Nanobody against a Haladaptatus thioredoxin family protein: how substitutions play out at the interface

The target is a thioredoxin family protein from an unclassified Haladaptatus, and the sequence used here may be only one domain of it. Proteins of this family typically use a pair of nearby cysteines to exchange disulfide bonds with partners.

Target sequence: MTVTLKDFYADWCGPCKTQDPILDELEEDWGDVSFEKVNVDEEQDIANEYQVRSLPTLIIENDDGVVERFVGVTQREDIEAALEKASA

The site brings together the loop with Trp12 and Cys13, the neighbouring Pro15, the acidic residues Asp41 and Glu42, the helical Gln44, and the loop from Val52 to Leu55. A binder therefore meets an aromatic ring, negative charge around Asp41, positive charge at Arg53 and some greasy surface at Leu55.

The binder is a nanobody, a single antibody domain, numbered here straight along the chain rather than by an antibody scheme. Nobody has made or tested any of these proteins; the structures and the binding effects are all computed.

Starting nanobody: EVQLVESGGGLVQAGGSLRLSCAASGSISSIVRMGWYRQAPGKQRVVVASIDSGGNTDYSNSVKGRFTISRDNAKNTVYLQMNSLKPEDTAVYYCWLADSGFIMYWGQGTQVTVSS

Computed backbone of the complex, before any changes:
């Protein structure tokens, strides 16, 4: 089961910068999860495919599809719960 | 709800110019950024240009020096002046904006066709 966390962001998005250190710490602890940053200004088709309409948006998915979607700055504890759900 | 209305597209000969406009209306919080994407037939949608509320601009390399983005904050309107047009610029041009809640909105697009 491949688990991916997609972080949809833009360089002009202040709250996205608040989210970044939380994800950096999680990536150190969750080595089996693929952490992908998606710049919506560079990858508009991907943002549209996932129907991302606000920033930041985190999408956690596995081989079966999207497991969880978070809109706005999301705390470590909520993200970890979704990663555990996606890994089961 | 927010509505974006593009205008100014059309058919033009290579080397010519067009000016696109996009007006935002509806229940808009402060706008933090406005810009343009384009999509050529059979291609992915790509960034063209964007501008923030302070006037700071960003351009893709393919349009630098030829296109100029500007905005009128009082009218919530963004403009794209396209000079020295090439057939490669043929695309549907989509206006977009992001509000202070970082919610993004897109228009329906306007066709620009550049013939040789």
């Amino acid at each position: 089961m491949t688990v991916t966390l997609k972080d949809f962001y833009a360089d002009w998005c202040g709250p996205c910068k608040t989210q970044d250190p939380i994800l950096d710490e999680l990536e150190e602890d969750w080595g089996d999860v693929s952490f992908e940053k998606v710049n919506v200004d560079e990858e508009q088709d991907i943002a549209n495919e996932y129907q991302v309409r606000s920033l930041p948006t985190l999408i956690i998915e596995n081989d079966d599809g999207v497991v969880e979607r978070f809109v706005g700055v999301t705390q470590r504890e909520d993200i970890e719960a979704a990663l555990e759900k996606a890994s089961a | 709800e927010v509505q974006l209305v593009e205008s100014g597209g059309g058919l033009v000969q290579a080397g010519g110019s067009l000016r696109l406009s996009c007006a935002a209306s509806g229940s808009i919080s402060s706008i933090v950024r406005m810009g343009w994407y384009r999509q050529a037939p059979g291609k992915q949608r790509v960034v063209v240009a964007s501008i923030d509320s302070g006037g700071n601009t960003d351009y893709s390399n393919s349009v630098k020096g030829r296109f100029t983005i500007s905005r009128d904050n009082a009218k919530n309107t963004v403009y794209l002046q396209m000079n020295s047009l090439k057939p490669e610029d043929t695309a549907v041009y989509y206006c977009w904006l992001a509000d202070s809640g970082f919610i993004m909105y897109w228009g329906q697009g306007t066709q620009v066709t550049v013939s040789s």

In the starting model, the binder's Val32 and Arg33 (CDR1) and Trp96, Ala98 and Phe102 (CDR3) all lie against the target's Trp12. Phe102 also covers Cys13, Pro15 and Leu55 and pairs backbone to backbone with Leu55, while the binder's Met104 does the same with Arg53. Framework residues Tyr37, Arg45, Val47 and Trp106 line the side near Asp41 and Gln44. Each mutant below is built on the working design, meaning the best so far, and replaces it only when predicted to bind better.

The first mutant combines V32A in CDR1 with F102I and I103L in CDR3. With V32A, F102I and I103L installed, the binder is predicted to prove an inferior binder, so the working design stays. Val32 and Phe102 both rest on the target's Trp12 beforehand, while Ile103 only grazes Arg53 and Ser54. The mutant has no reliable modelled placement, so its new contacts are unknown. Losing side-chain bulk and an aromatic ring near Trp12 may hurt, but the three changes can't be separated.

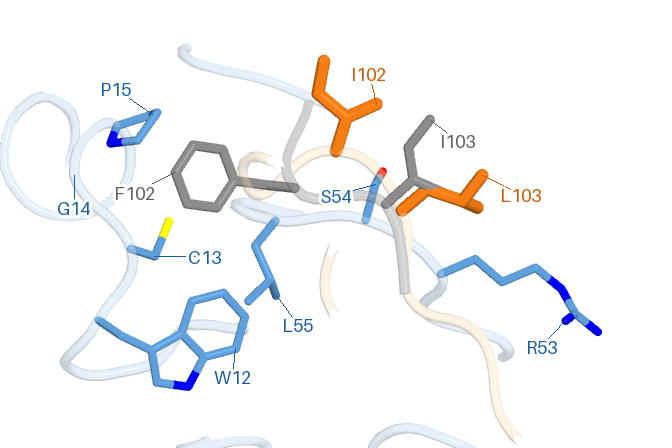
F102I and I103L laid onto the earlier design's pose, near target residues Trp12, Pro15, Arg53 and Leu55; old side chains are gray, new ones orange and the target's residues blue. These views use one predicted model apiece and draw its polar contacts as dashes; only those that persist from model to model count as bonds in the text.

The next mutant changes three CDR3 positions: W96Q, A98Y and I103Y. The W96Q, A98Y, I103Y variant looks, by prediction, like a better binder than the working design, and it takes over that role. Trp96 gives up its place on the target's Trp12, and Gln96 finds no steady contact. Tyr98 covers Trp12 more broadly than Ala98 could and reaches Leu55, while Tyr103 settles against Arg53 and Ser54. The larger side chains at 98 and 103 plausibly make up for the lost tryptophan, though the gain belongs to the trio.

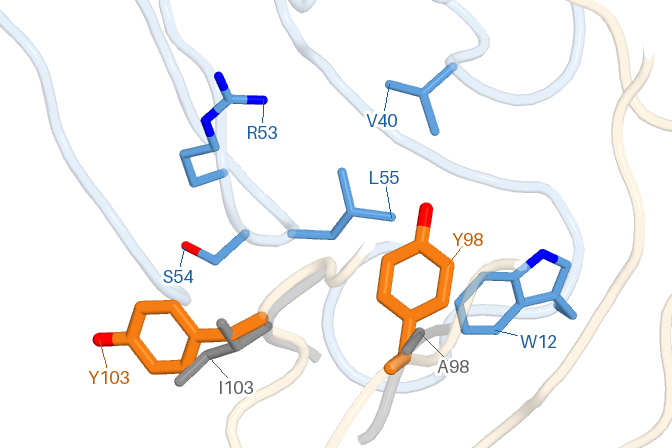
A98Y and I103Y with target residues Trp12, Val40, Arg53, Ser54 and Leu55.

Now G54D in CDR2 joins G101L and Y103P in CDR3. Note: G54D, G101L and Y103P together are expected to weaken the complex with the target severely, and they are dropped. Gly54 has no steady contact to lose and Gly101 only brushes Ser54, but Tyr103 packs on Arg53 and Ser54. The model can't place this mutant with any certainty. Proline restricts the backbone and lacks tyrosine's ring, which may disturb the loop, but G54D and G101L could share the blame.

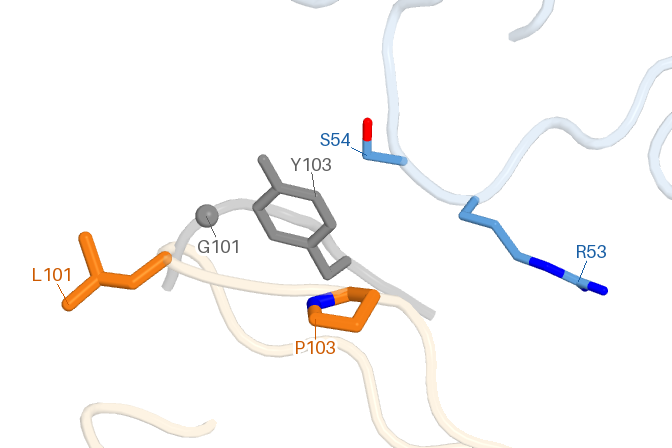
Y103P and G101L laid onto the earlier design's pose, beside target residues Arg53 and Ser54.

Two more CDR3 substitutions come together: Q96Y and M104D. Computed Q96Y, M104D vs. the working design; predicted outcome strongly negative for binding, and the design is unchanged. Met104 sits on the target's Val40, Arg53 and Leu55 and pairs with Arg53 through its backbone; Gln96 touches nothing steadily. No dependable pose emerges for the mutant. Putting a charged aspartate where methionine meets greasy surface is a likely cost, but Q96Y is never separated from it.

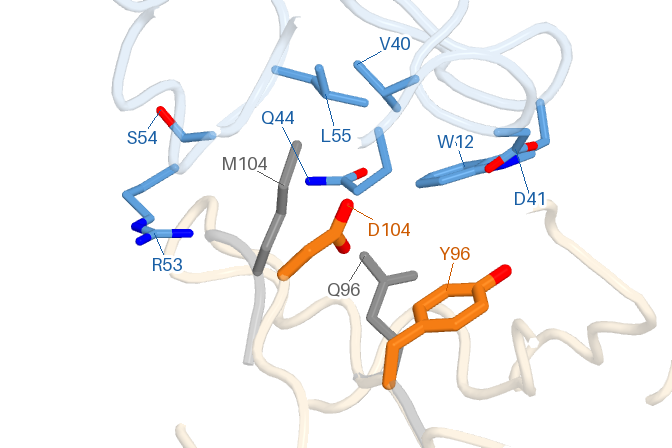
M104D and Q96Y laid onto the earlier design's pose, with target residues Trp12, Val40, Asp41, Arg53 and Leu55.

The following mutant pairs Y98N with F102W. With Y98N and F102W installed, the binder is predicted to prove an equivalent binder, so nothing is carried forward. Asn98 still packs on the target's Trp12 but loses Leu55. Trp102 keeps Trp12, Cys13, Pro15 and the backbone pairing with Leu55, though not the side-chain packing there. At the framework, Tyr37 gains a hydrogen bond to Trp12 while Val47 loses its backbone bond with Asp41. The modelled gains and losses may roughly cancel.

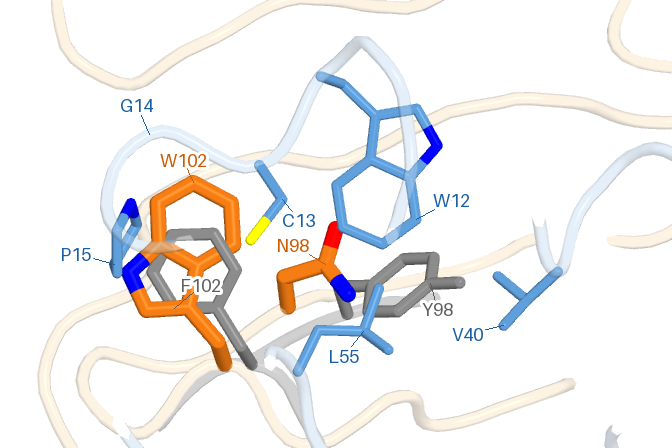
F102W and Y98N near target residues Trp12, Cys13, Pro15, Val40 and Leu55.

CDR1 comes up next with a single substitution, R33F. The R33F variant looks, by prediction, like a far worse binder than the working design, which therefore stands. Arg33 lies against the target's Trp12, and one might expect a phenylalanine to stack there happily. Instead the model loses any convincing placement. Phenylalanine has no positive charge, and that loss may matter more than the added aromatic surface.

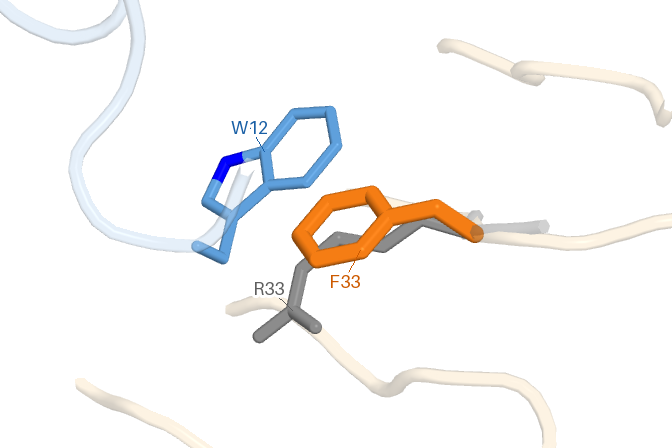
R33F laid onto the earlier design's pose, beside the target's Trp12.

Back in CDR3, Y98F removes just one hydroxyl group. Note: Y98F is expected to weaken the complex with the target by a wide margin, and the tyrosine is retained. Phe98 still packs on the target's Trp12 and Leu55, exactly as Tyr98 does. Elsewhere, Tyr37 gains packing on Asp41 and Met104 trades Val40 for Val52. These contacts don't explain so large a drop. The missing polar group is the obvious suspect, but no more than that.

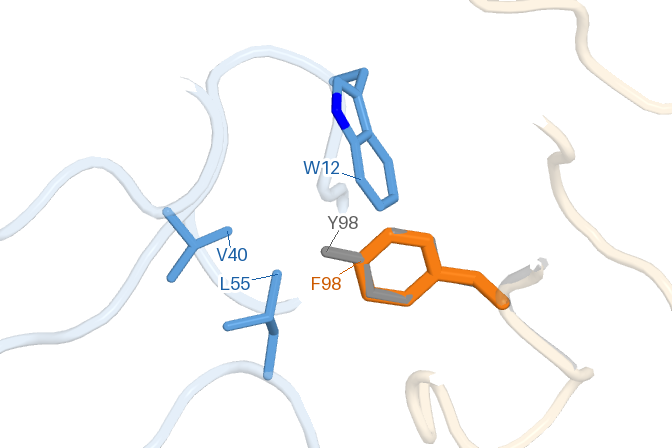
Y98F with target residues Trp12, Val40 and Leu55.

Y103S is the next CDR3 substitution, again on its own. Computed Y103S vs. the working design; predicted outcome flat for binding, so Tyr103 stays. Tyr103 packs on the target's Arg53 and Ser54, whereas Ser103 merely skims them. Losing a whole ring at no predicted cost suggests that the tyrosine's packing contributes little here.

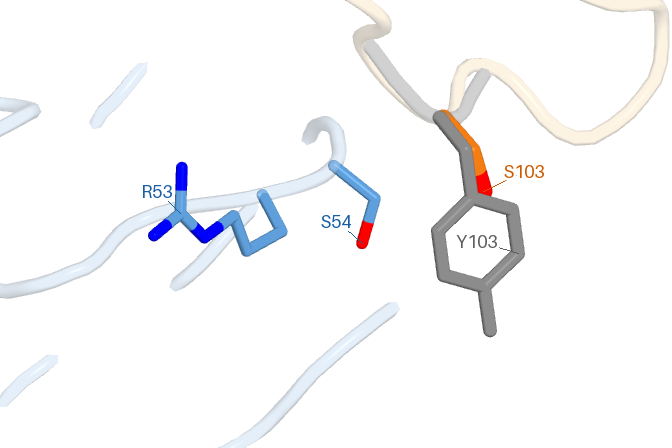
Y103S near target residues Arg53 and Ser54.

CDR1 position 33 returns with R33Y. With R33Y installed, the binder is predicted to prove a far inferior binder, and the arginine remains. Arg33's packing on the target's Trp12 can't be traced into the mutant, because its modelled pose is unreliable. Tyrosine brings both a ring and a polar hydroxyl, yet neither appears to stand in for arginine's charge.

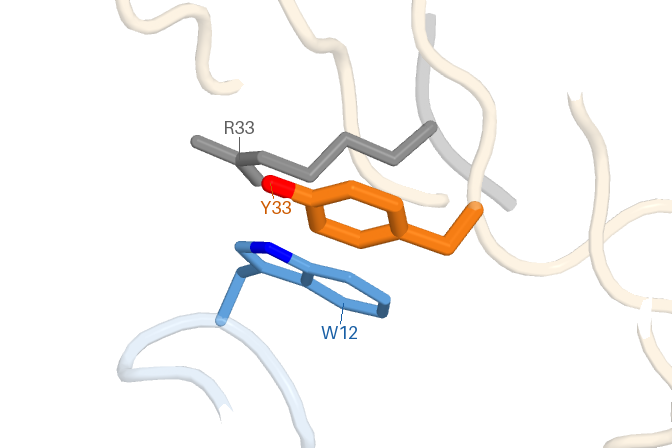
R33Y beside the target's Trp12.

A broader mutant combines R33V in CDR1 with F102I and M104T in CDR3. The R33V, F102I, M104T variant looks, by prediction, like a far worse binder than the working design, and all three substitutions are discarded. Arg33 and Phe102 both pack on the target's Trp12, and Met104 covers Val40, Arg53 and Leu55. The model commits to no placement for the replacements. All three side chains are smaller than those they replace, so lost contact surface is a reasonable guess, with no way to divide the damage.

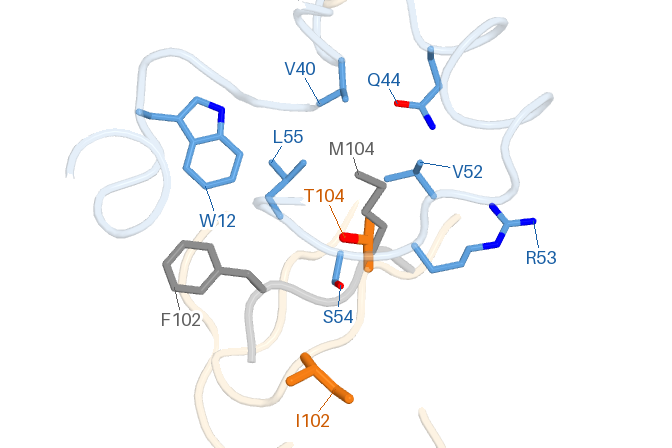
F102I and M104T laid onto the earlier design's pose, with target residues Trp12, Val40, Val52, Arg53 and Leu55.

Next, R33W is paired with F102K. Note: R33W with F102K is expected to weaken the complex with the target greatly, so the working design holds. Both original residues pack on the target's Trp12, and Phe102 also covers Cys13, Pro15 and Leu55. The mutant's pose can't be trusted. The positive charge leaves position 33 and a new one appears at 102, which evidently doesn't compensate, but the pair can't be split.

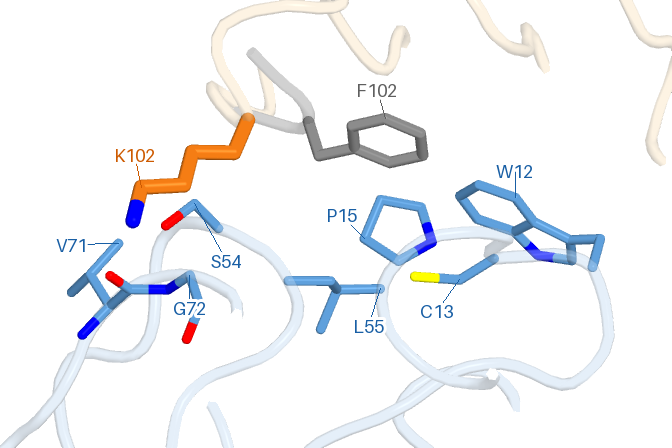
F102K laid onto the earlier design's pose, near target residues Trp12, Cys13, Pro15, Leu55 and Gly72.

Q96E is a small change in CDR3: similar size, new negative charge. Computed Q96E vs. the working design; predicted outcome strongly negative for binding, and Gln96 stays. Gln96 has no steady contact with the target at this stage, so there is little for the contacts to explain, and the mutant gives no confident new ones. Repulsion from the target's acidic residues, such as Asp41, is a possible reason.

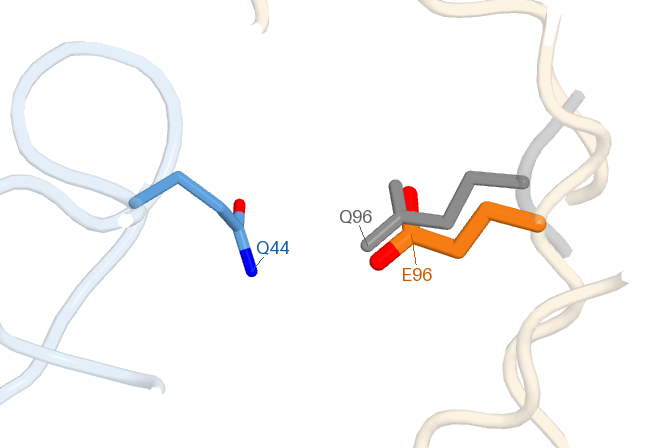
Q96E with the target's Gln44.

R33K keeps the positive charge in CDR1 and changes the group that carries it. With R33K installed, the binder is predicted to prove a far inferior binder, so arginine stays once more. Lys33 still packs on the target's Trp12. The losses appear in the framework, where Val47 comes away from Asp41 and Arg45 no longer packs on the target's Gln44. Positive charge alone, it seems, is not enough at this position.

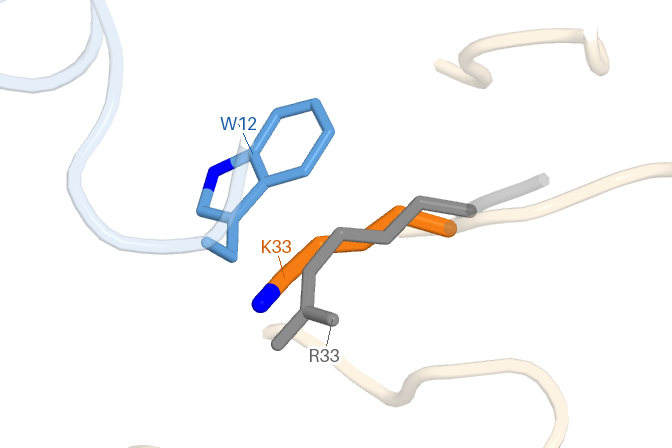
R33K beside the target's Trp12.

G101D puts an acid into CDR3. The G101D variant looks, by prediction, like a better binder than the working design, and Asp101 is carried forward. Gly101 only grazes the target's Ser54; Asp101 grazes Ser54 and Leu55. Such faint contacts hardly account for the gain. Longer-range attraction to the target's positively charged Arg53 is one possibility.

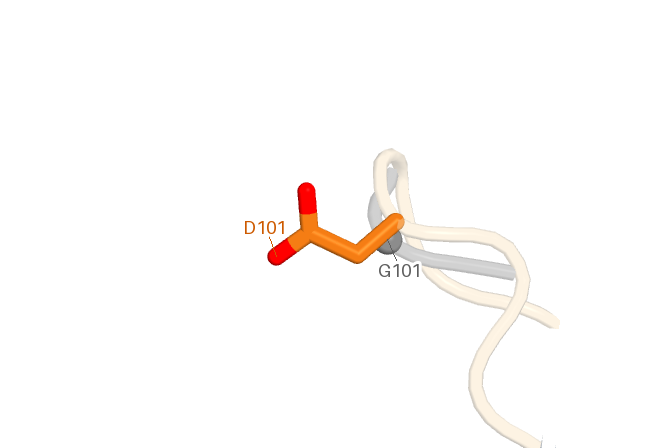
G101D in close-up, with no target residue close enough to be drawn.

The next CDR3 substitution is F102R. Note: F102R is expected to strengthen the complex with the target, and it joins the working design. Arg102 gives up Trp12 and Cys13 but still packs on Pro15 and Leu55 and keeps the backbone pairing with Leu55. The whole pose shifts: Tyr98's side chain now hydrogen-bonds to the backbone of Leu55, and Tyr37 packs on Asp41, while Val47 leaves Asp41. The new polar contact from Tyr98 may help offset the lost aromatic packing.

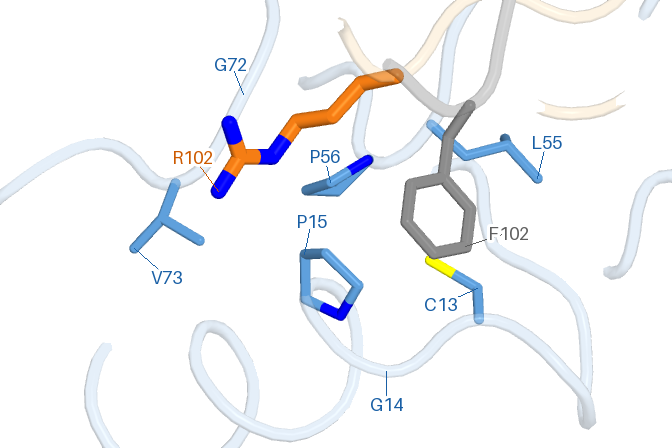
F102R near target residues Cys13, Pro15, Leu55, Pro56 and Gly72.

Two neighbours in CDR3 then change together, R102G and Y103D. Computed R102G, Y103D vs. the working design; predicted outcome positive for binding, so both are carried forward. Gly102 drops the side-chain packing on the target's Pro15 and Leu55 but keeps the backbone pairing with Leu55. Asp103 replaces Tyr103's packing on Ser54 with a hydrogen bond to it. That bond is a plausible source of the gain, though the pair is only tested together.

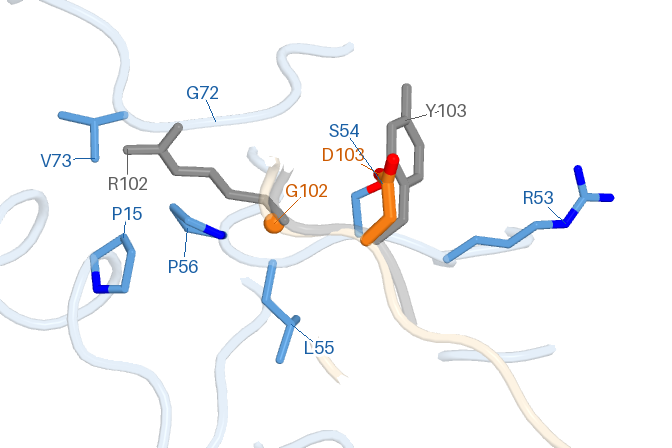
R102G and Y103D with target residues Pro15, Arg53, Ser54, Leu55 and Gly72.

G102F restores the original phenylalanine in this new setting. With G102F installed, the binder is predicted to prove a far inferior binder, and Gly102 stays. Phe102 regains Trp12, Cys13, Pro15 and Leu55 and keeps the backbone pairing, yet the pose shifts. Gln96 leaves Trp12, and Tyr98 loses its hydrogen bond to the backbone of Leu55. The bulky ring probably displaces neighbours that the glycine accommodates.

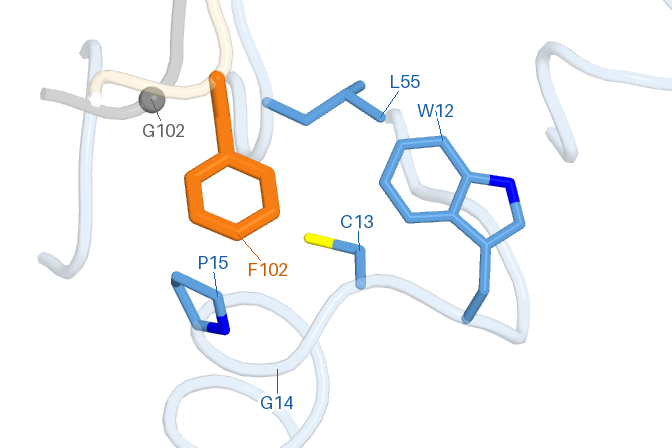
G102F near target residues Trp12, Cys13, Gly14, Pro15 and Leu55.

M34R in CDR1 comes with Y98V and D103L in CDR3. The M34R, Y98V, D103L variant looks, by prediction, like a worse binder than the working design, which is kept. Position 34 has no steady contact before or after. Val98 stays on the target's Trp12 but loses both the packing and the hydrogen bond at Leu55, and Leu103 swaps the bond to Ser54 for packing on Arg53. Replacing two polar side chains with greasy ones likely costs those hydrogen bonds, but the shares are unknown.

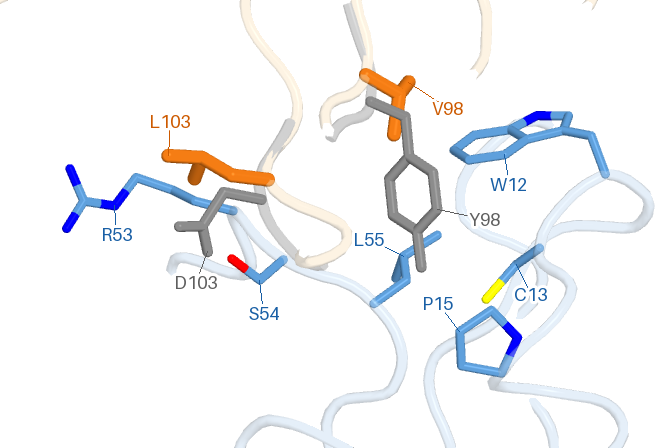
Y98V and D103L with target residues Trp12, Pro15, Arg53, Ser54 and Leu55.

One more CDR3 mutant joins G102F to M104L. Note: G102F with M104L is expected to leave the complex with the target about unchanged, so neither is adopted. Phe102 now packs on the target's Pro15 and Gly72 and keeps the Leu55 backbone pairing. Leu104 holds Trp12, Arg53 and Leu55 and the backbone pairing with Arg53, losing only Ser54. Leucine is greasy like methionine, which fits the preserved contacts, though why Phe102 is tolerated here remains unclear.

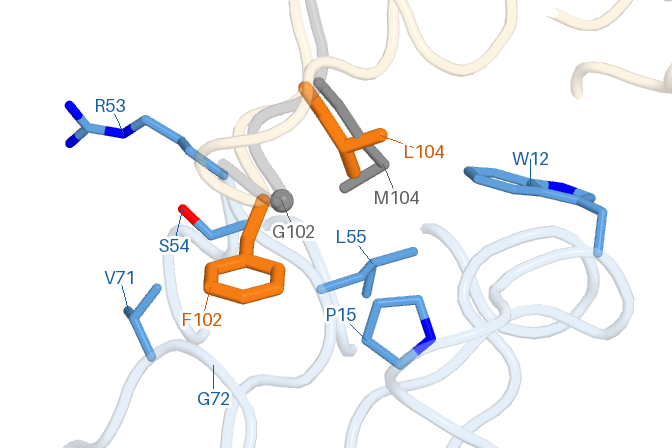
M104L and G102F near target residues Trp12, Pro15, Arg53, Leu55 and Gly72.

The overall best is therefore the design that gains Gly102 and Asp103. Relative to the start it carries W96Q, A98Y, G101D, F102G and I103D, and it is predicted to bind far better, with a confident modelled interface.

Final design: EVQLVESGGGLVQAGGSLRLSCAASGSISSIVRMGWYRQAPGKQRVVVASIDSGGNTDYSNSVKGRFTISRDNAKNTVYLQMNSLKPEDTAVYYCQLYDSDGDMYWGQGTQVTVSS

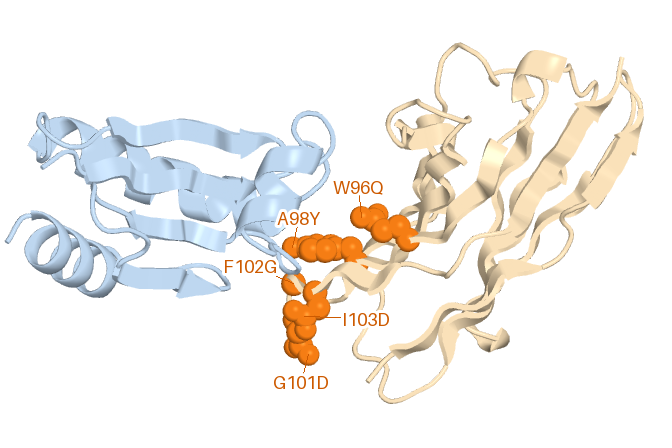
The whole final complex, with the target pale blue, the binder pale orange and the side chains that differ from the start shown as orange spheres.

So what does this target want, as far as the predictions go? They most consistently favor arginine at binder position 33, against the target's Trp12. Phenylalanine, tyrosine and lysine each look far worse there alone, and valine and tryptophan sit in mutants that fare just as badly. At 98 they favor tyrosine, which packs on Trp12 and Leu55 and bonds to Leu55's backbone. Phenylalanine is a poor substitute, although asparagine holds even in an earlier background alongside F102W. At 96 an uncharged glutamine is favored, and glutamate is best avoided.

Position 102 matters mainly for its backbone pairing with Leu55. Arginine improves on phenylalanine there, and glycine does well together with Asp103. Restoring phenylalanine alone is costly, though with M104L it comes out even. Asp101 helps by itself for reasons the contacts barely show. At 103 a polar side chain suits Ser54: serine matches tyrosine, and aspartate arrives with a gain shared with Gly102. Proline and leucine at 103 appear only in losing combinations.

At 104, keep a greasy side chain over Trp12, Arg53 and Leu55. Methionine is the safe choice and leucine seems tolerable, while aspartate and threonine appear only in mutants that fare far worse. In the framework, Tyr37 and Arg45 meet Asp41 and the target's Gln44 and were never varied, so leaving them alone is the cautious course. Above all, the predictions warn against adding aromatic bulk simply because Trp12 is there: at 33 and 102, more ring often means a worse predicted binder.